# Designing a nanobody against a YafQ family toxin

The target is a bacterial YafQ family toxin from a type II toxin-antitoxin system: MLEARETTTLRRDLRRVIAQGKDFELFRAVLSCLVNEEPLDPKYRDHALSHNWKGYRELHIQPDWLLIYKITGNILILARTGSHSELFG

The starting nanobody, numbered sequentially along its chain: QVQLQESGGGSVQAGGSLTLSCAASGYTTALYSAGWFRQAPGKENEGVAAISLVDGKTTYADSVKGRFTISRDNAKDTVYLRMNSLKPEDTAIYYCASGIWYTLDPSKYNYWGQGTQVTVSS

Modelled complex:
């Protein structure tokens, strides 16, 4: 089981998405799968990122609700979450 | 690594009140739920109350509903258990725990405190 860690930016991102009315239970479900190293549902379209995000992965909790994360050793780093425009715009 | 530290335990007469606190340290660890559990001598670990650290939703064991209140102060990384109308059967070591799911199932929690004794005398 991985140890999940969040950045200060991720905490801020979470507050924003909850204020937007996002269902945090969807985030918990994804996090549980990642922490337990279970196969991700294909609907999440999990994939590797490149360039400034080399070594990180991105998945879609919902079509326009992303999670950027990295697994290194036994650590799951939760880096960013939010819409495409919020994270890349 | 997260560390959880309980405080506020002690002795009280039946009908009395106590408030337990659980302080978390190790801020890099993602914690999205907290719970209070208790273990009396010779009994299994029993879920008492749990709270979502994100949206404040709660769940309680039937045996404590209306008497106990779980709450949080995210700015202080602290969770509380206010216990009113205490009964001798509430006597136990109380543990705080943290993890992803806010549930009364102790197997769903990844981090545990050392426990604090609550004793209720008749």

Every structure and binding outcome here is predicted from a modelled interface, not measured.

## 1. K57E + I100S

Is the predicted effect of K57E + I100S on affinity positive, negative, or null? Strongly negative, so the starting design stays. The binder's K57, in CDR2, has no stable contact, while its I100, in CDR3, rests against target R28, L31, S32 and V35. The candidate finds no reliable binding position. Losing that nonpolar packing is a plausible cause, but the charge reversal could contribute.

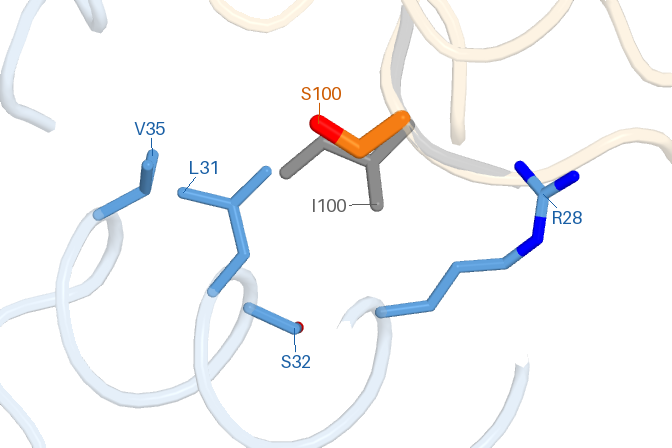
I100S overlaid on the earlier pose near target R28, L31, S32 and V35, with the old side chain gray, the new one orange and target residues blue. Throughout, dashed lines are the polar contacts of just the one model drawn; some don't hold up in repeat predictions, and the text doesn't count them.

## 2. I100V

Is I100V predicted to improve on the starting design? Yes, and it is carried forward. Valine gives up target V35 but keeps the other packing and the backbone hydrogen bond to R28. Elsewhere, binder Y27 replaces T28 against target R5, and binder S33 hydrogen-bonds to R28. A shorter, still nonpolar side chain may let the loops settle better.

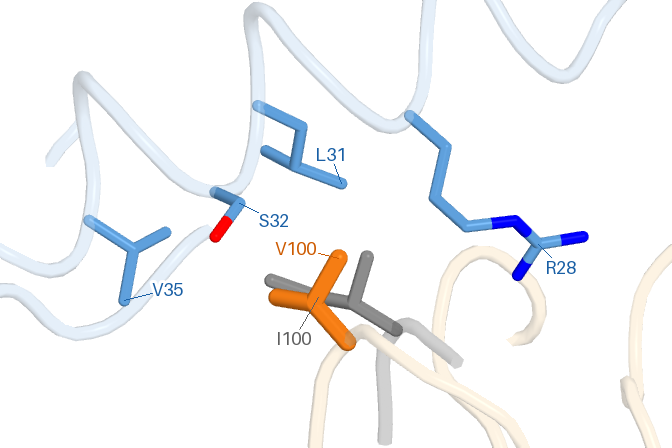
I100V with target R28, L31, S32 and V35.

## 3. W101Y

Would W101Y tighten or loosen the modelled grip? Loosen it greatly, so tryptophan stays. In CDR3, W101 lies across target R28, A29 and S32 and hydrogen-bonds to S32. Tyrosine loses both A29 and that bond, suggesting that this helical surface suits the broader indole ring.

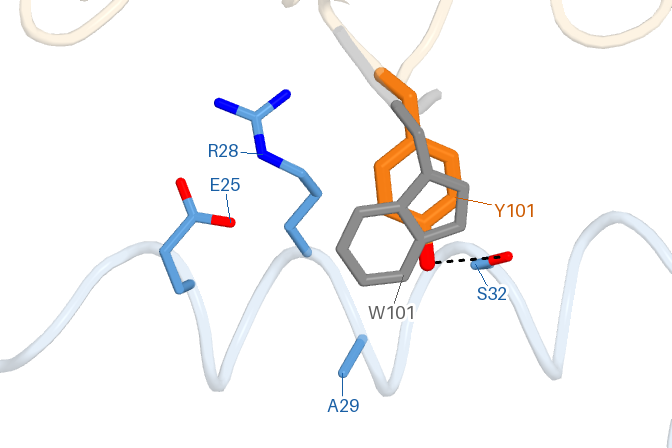
W101Y with target E25, R28, A29 and S32.

## 4. L31A + Y32L

Does L31A + Y32L weaken or strengthen predicted binding? It weakens it sharply and is dropped. In CDR1, binder L31 touches target E6, and binder Y32 covers target A4 and L31. With both side chains smaller, no dependable pose emerges. Lost packing may be responsible, though neither replacement is tested alone.

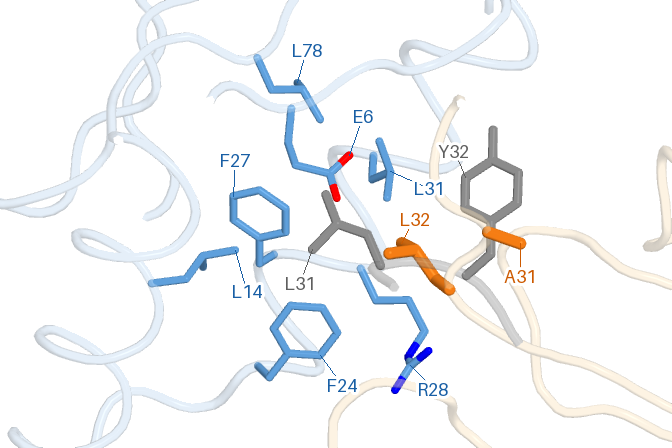
L31A + Y32L overlaid on the earlier pose near target E6, L14, F24, F27, R28 and L31.

## 5. T29K

Is T29K predicted to bind more strongly? No, far more weakly, and threonine stays. T29, in CDR1, hydrogen-bonds to target E6. Lysine might seem a natural partner for glutamate, yet the model cannot place this candidate with confidence. The site probably needs a compact side chain more than an opposite charge.

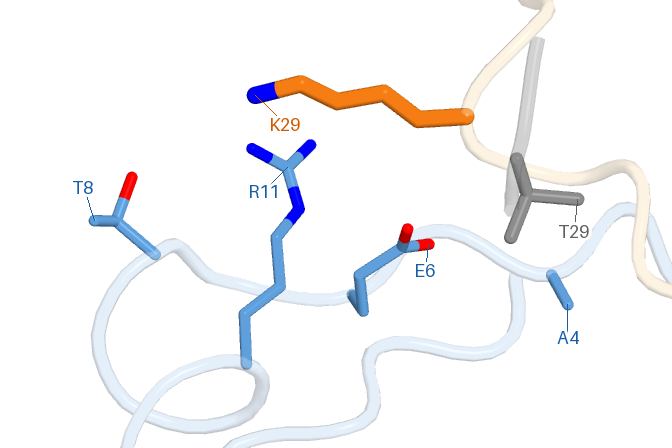
T29K overlaid on the earlier pose near target A4, E6, T8 and R11.

## 6. Y27W + Y32F

Is the computed effect of Y27W + Y32F positive, negative, or null? Negative, so neither is kept. In CDR1, W27 loses tyrosine's contact with target R5. Binder F32 keeps target A4 and L31 and adds V35. Extra nonpolar contact does not ensure a gain, and either replacement could account for the decline.

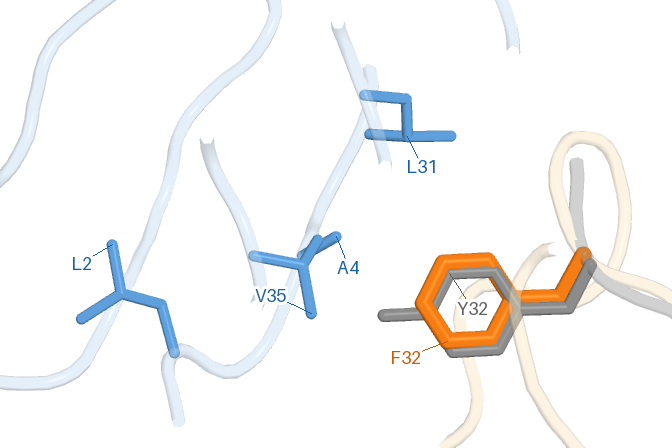
Y32F with target L2, A4, L31 and V35.

## 7. Y27F + V54F

Is Y27F + V54F expected to beat the best design so far? Yes, and both go forward. Binder F27 keeps target R5 and adds E3. In CDR2, V54 touches only target F24, whereas F54 also reaches L14 and R15, and neighbouring binder D55 gains a salt bridge to R28. A larger ring plausibly covers this partly hydrophobic patch better, but the credit belongs to the pair.

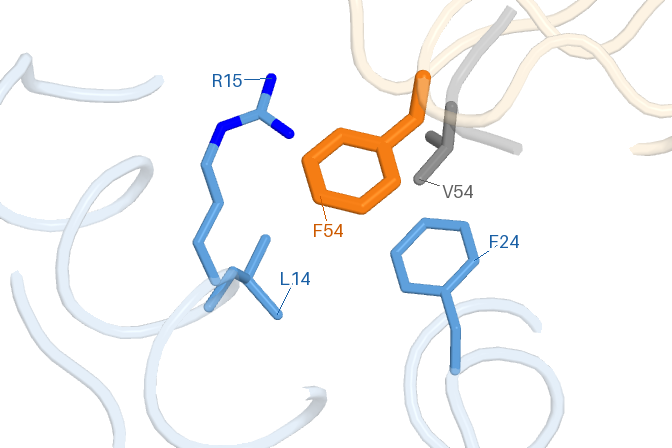
V54F with target L14, R15 and F24.

## 8. F27H

Would F27H tighten or loosen the predicted hold? Loosen it, so phenylalanine remains. Histidine lets go of target E3 and R5. Binder A30 gains packing along that strand, but binder T29 and L31 lose their contacts with E6. The more polar ring may seat CDR1 less favorably.

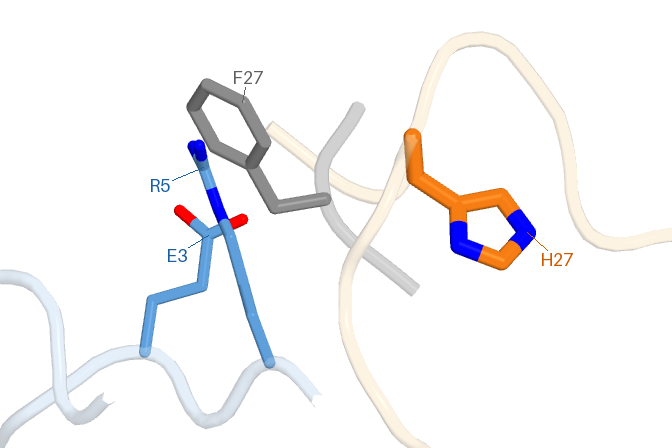
F27H with target E3 and R5.

## 9. F27Y + N110K

Does F27Y + N110K weaken or strengthen modelled binding? It weakens it greatly and is set aside. In CDR3, N110 touches target M1; lysine hydrogen-bonds to that residue's backbone and extends to L2 and E3. However, the pose shifts, binder Y27 loses its hold on E3 and R5, and T29 loses its bond to E6. The new contacts may come at the expense of CDR1's fit.

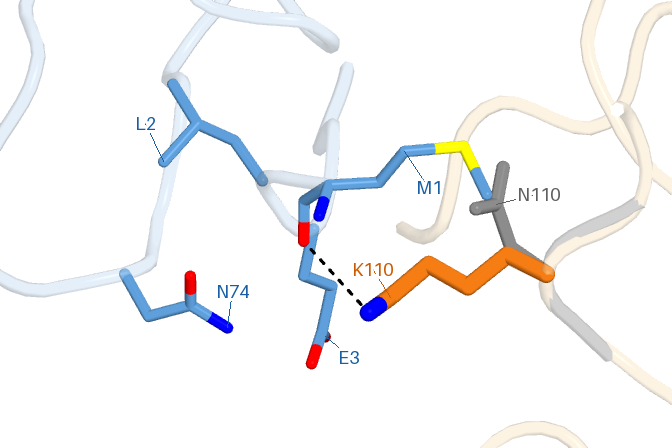
N110K near target M1, L2, E3 and N74, with the old binder overlaid on the new pose.

## 10. T29Y + W101Q

Is T29Y + W101Q predicted to bind more tightly? No, much less tightly, and both are discarded. Y29 gives up the hydrogen bond to target E6, and Q101 retains only R28, losing A29 and S32. Both positions have already proved sensitive to single replacements, so both may contribute.

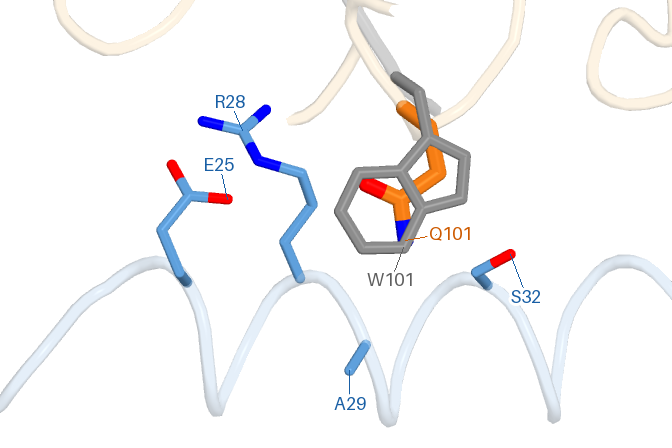
W101Q with target E25, R28, A29 and S32.

## 11. V100S

Is the expected effect of V100S positive, negative, or null? Strongly negative, so valine stays. Serine keeps the backbone hydrogen bond to target R28 and still touches L31 and S32, but no longer packs against R28. With serine tested alone, we can infer that the site wants nonpolar bulk, which both isoleucine and valine supply.

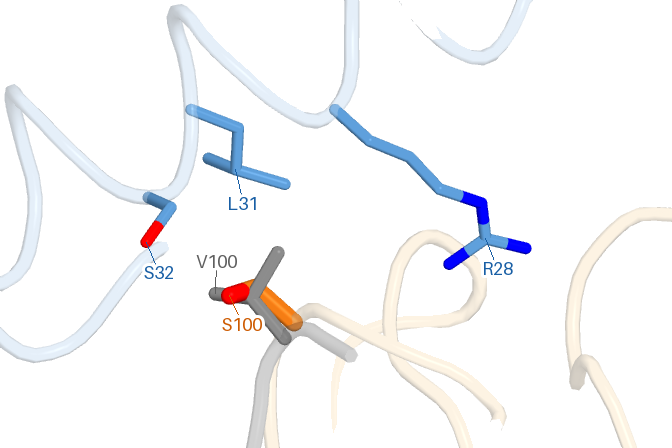
V100S with target R28, L31 and S32.

## 12. F27Y + V100S

Is F27Y + V100S a predicted improvement on the best design so far? No, a long step backward, and it is dropped. Binder Y27 keeps target E3 and R5 and hydrogen-bonds to E6, while S100 hydrogen-bonds to S32. Yet the packing against R28 again disappears, as does binder D55's salt bridge. The added hydrogen bonds apparently cannot make up for serine at position 100.

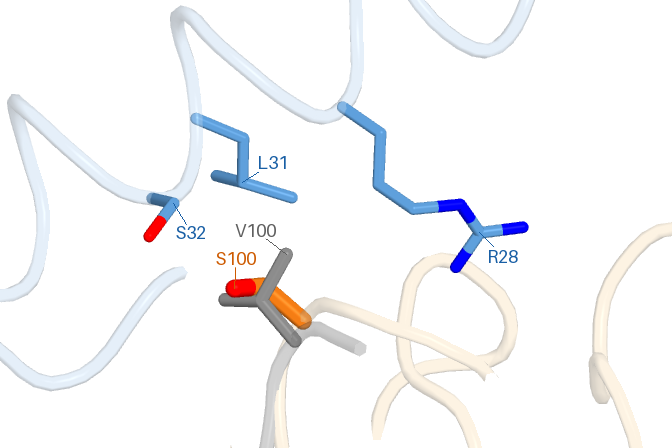
V100S with target R28, L31 and S32.

## 13. F27L + Y102W

Would F27L + Y102W tighten or loosen the computed grip? Tighten it, and both are adopted. L27 has no lasting target contact, and W102, in CDR3, only grazes target E25 and R28, where tyrosine packed against R28. These contacts do not explain the gain, but nearby changes may. Binder T28 now touches E3 and hydrogen-bonds to A4's backbone, T29 packs on A4, and D55 no longer sits close to the like-charged E25.

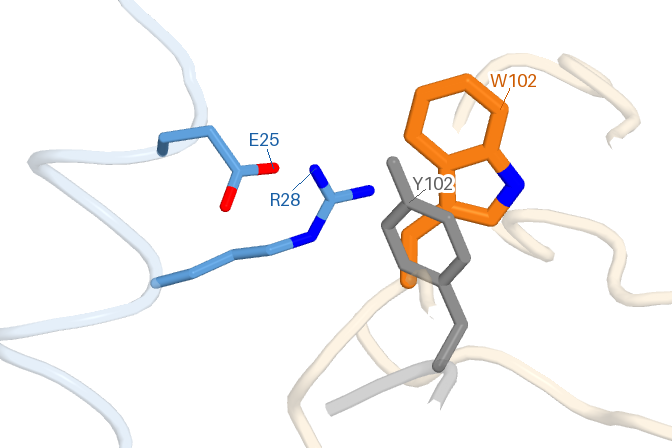
Y102W with target E25 and R28.

## 14. Y111E

Does Y111E weaken or strengthen predicted binding? Neither; it holds about steady, and tyrosine stays. Y111, in CDR3, touches target M1, and glutamate gives that up. This contact at the tip of the target chain seems to contribute little.

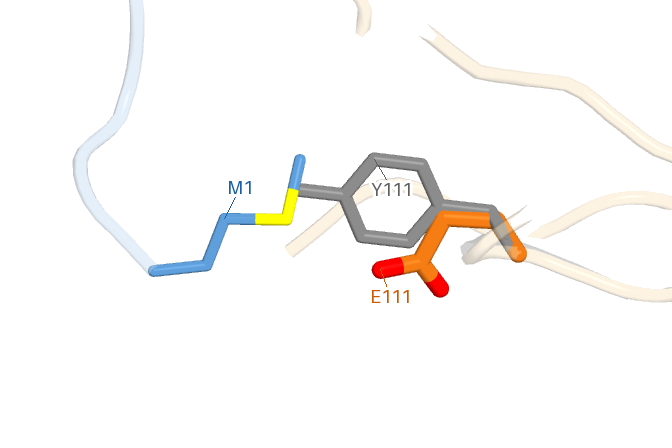
Y111E with target M1.

## 15. T29R + S52H

Is T29R + S52H predicted to bind more strongly? No, far more weakly, so neither is retained. Binder T29 packs on target A4 and hydrogen-bonds to E6, while S52, in CDR2, hydrogen-bonds to R28. Enlarging both leaves no convincing pose. Arginine may repeat lysine's difficulty at position 29, and histidine's share is unknown.

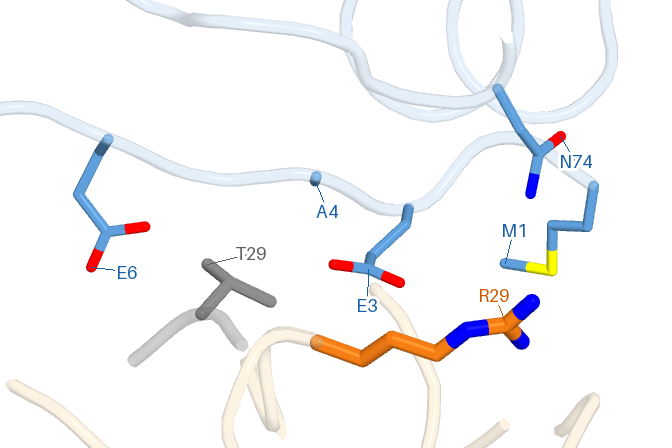
T29R overlaid on the earlier pose near target M1, E3, A4, E6 and N74.

## 16. T28S + W102F

Is the modelled effect of T28S + W102F positive, negative, or null? Roughly null, so the best design so far stands. Binder S28 preserves threonine's contacts with target E3, A4 and R5 and adds a hydrogen bond to E3, while F102 packs against target R28. These conservative replacements seem tolerated, at least together.

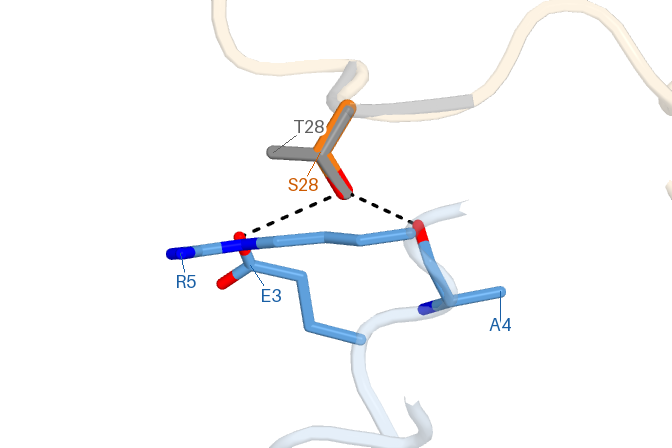
T28S with target E3, A4 and R5.

## What does this target want from a binder?

The best design overall is candidate 13, carrying Y27L + V54F + I100V + Y102W. It is predicted to bind far better than the start, with a confidently modelled interface.

Its sequence: QVQLQESGGGSVQAGGSLTLSCAASGLTTALYSAGWFRQAPGKENEGVAAISLFDGKTTYADSVKGRFTISRDNAKDTVYLRMNSLKPEDTAIYYCASGVWWTLDPSKYNYWGQGTQVTVSS

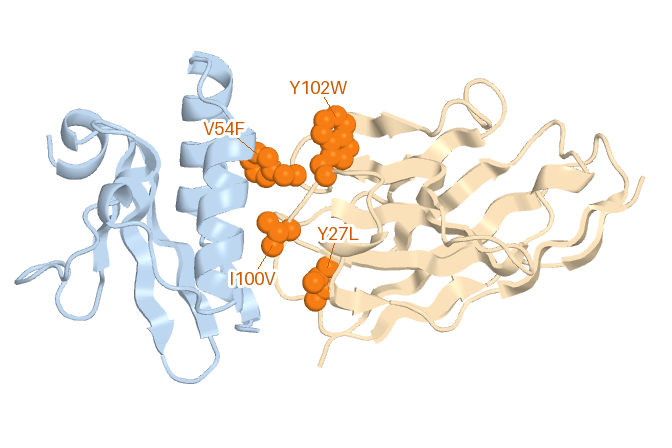
The final complex, with the target pale blue, the binder pale orange and side chains that differ from the start as orange spheres.

Against the target helix bearing R28, L31 and S32, the predictions favor a compact nonpolar valine at binder position 100 and a broad tryptophan at 101. In CDR2, they favor keeping the small S52 bonded to R28, and probably an aromatic F54 spanning target R11, L14, R15, I18 and F24.

Along the target strand from E3 to E6, they favor small hydroxyl-bearing residues at binder positions 28 and 29, with T29 bonded to E6. Binder L31 and Y32 supply packing beside them, including against target L31. Position 27 can be a leucine with no direct contact, while 102 and 111 appear more forgiving.

The predictions disfavor serine at 100, smaller side chains at 101, long or bulky ones at 29, histidine at 27, and shrinking 31 and 32 together. New hydrogen bonds are not expected to rescue a design that gives up its central packing.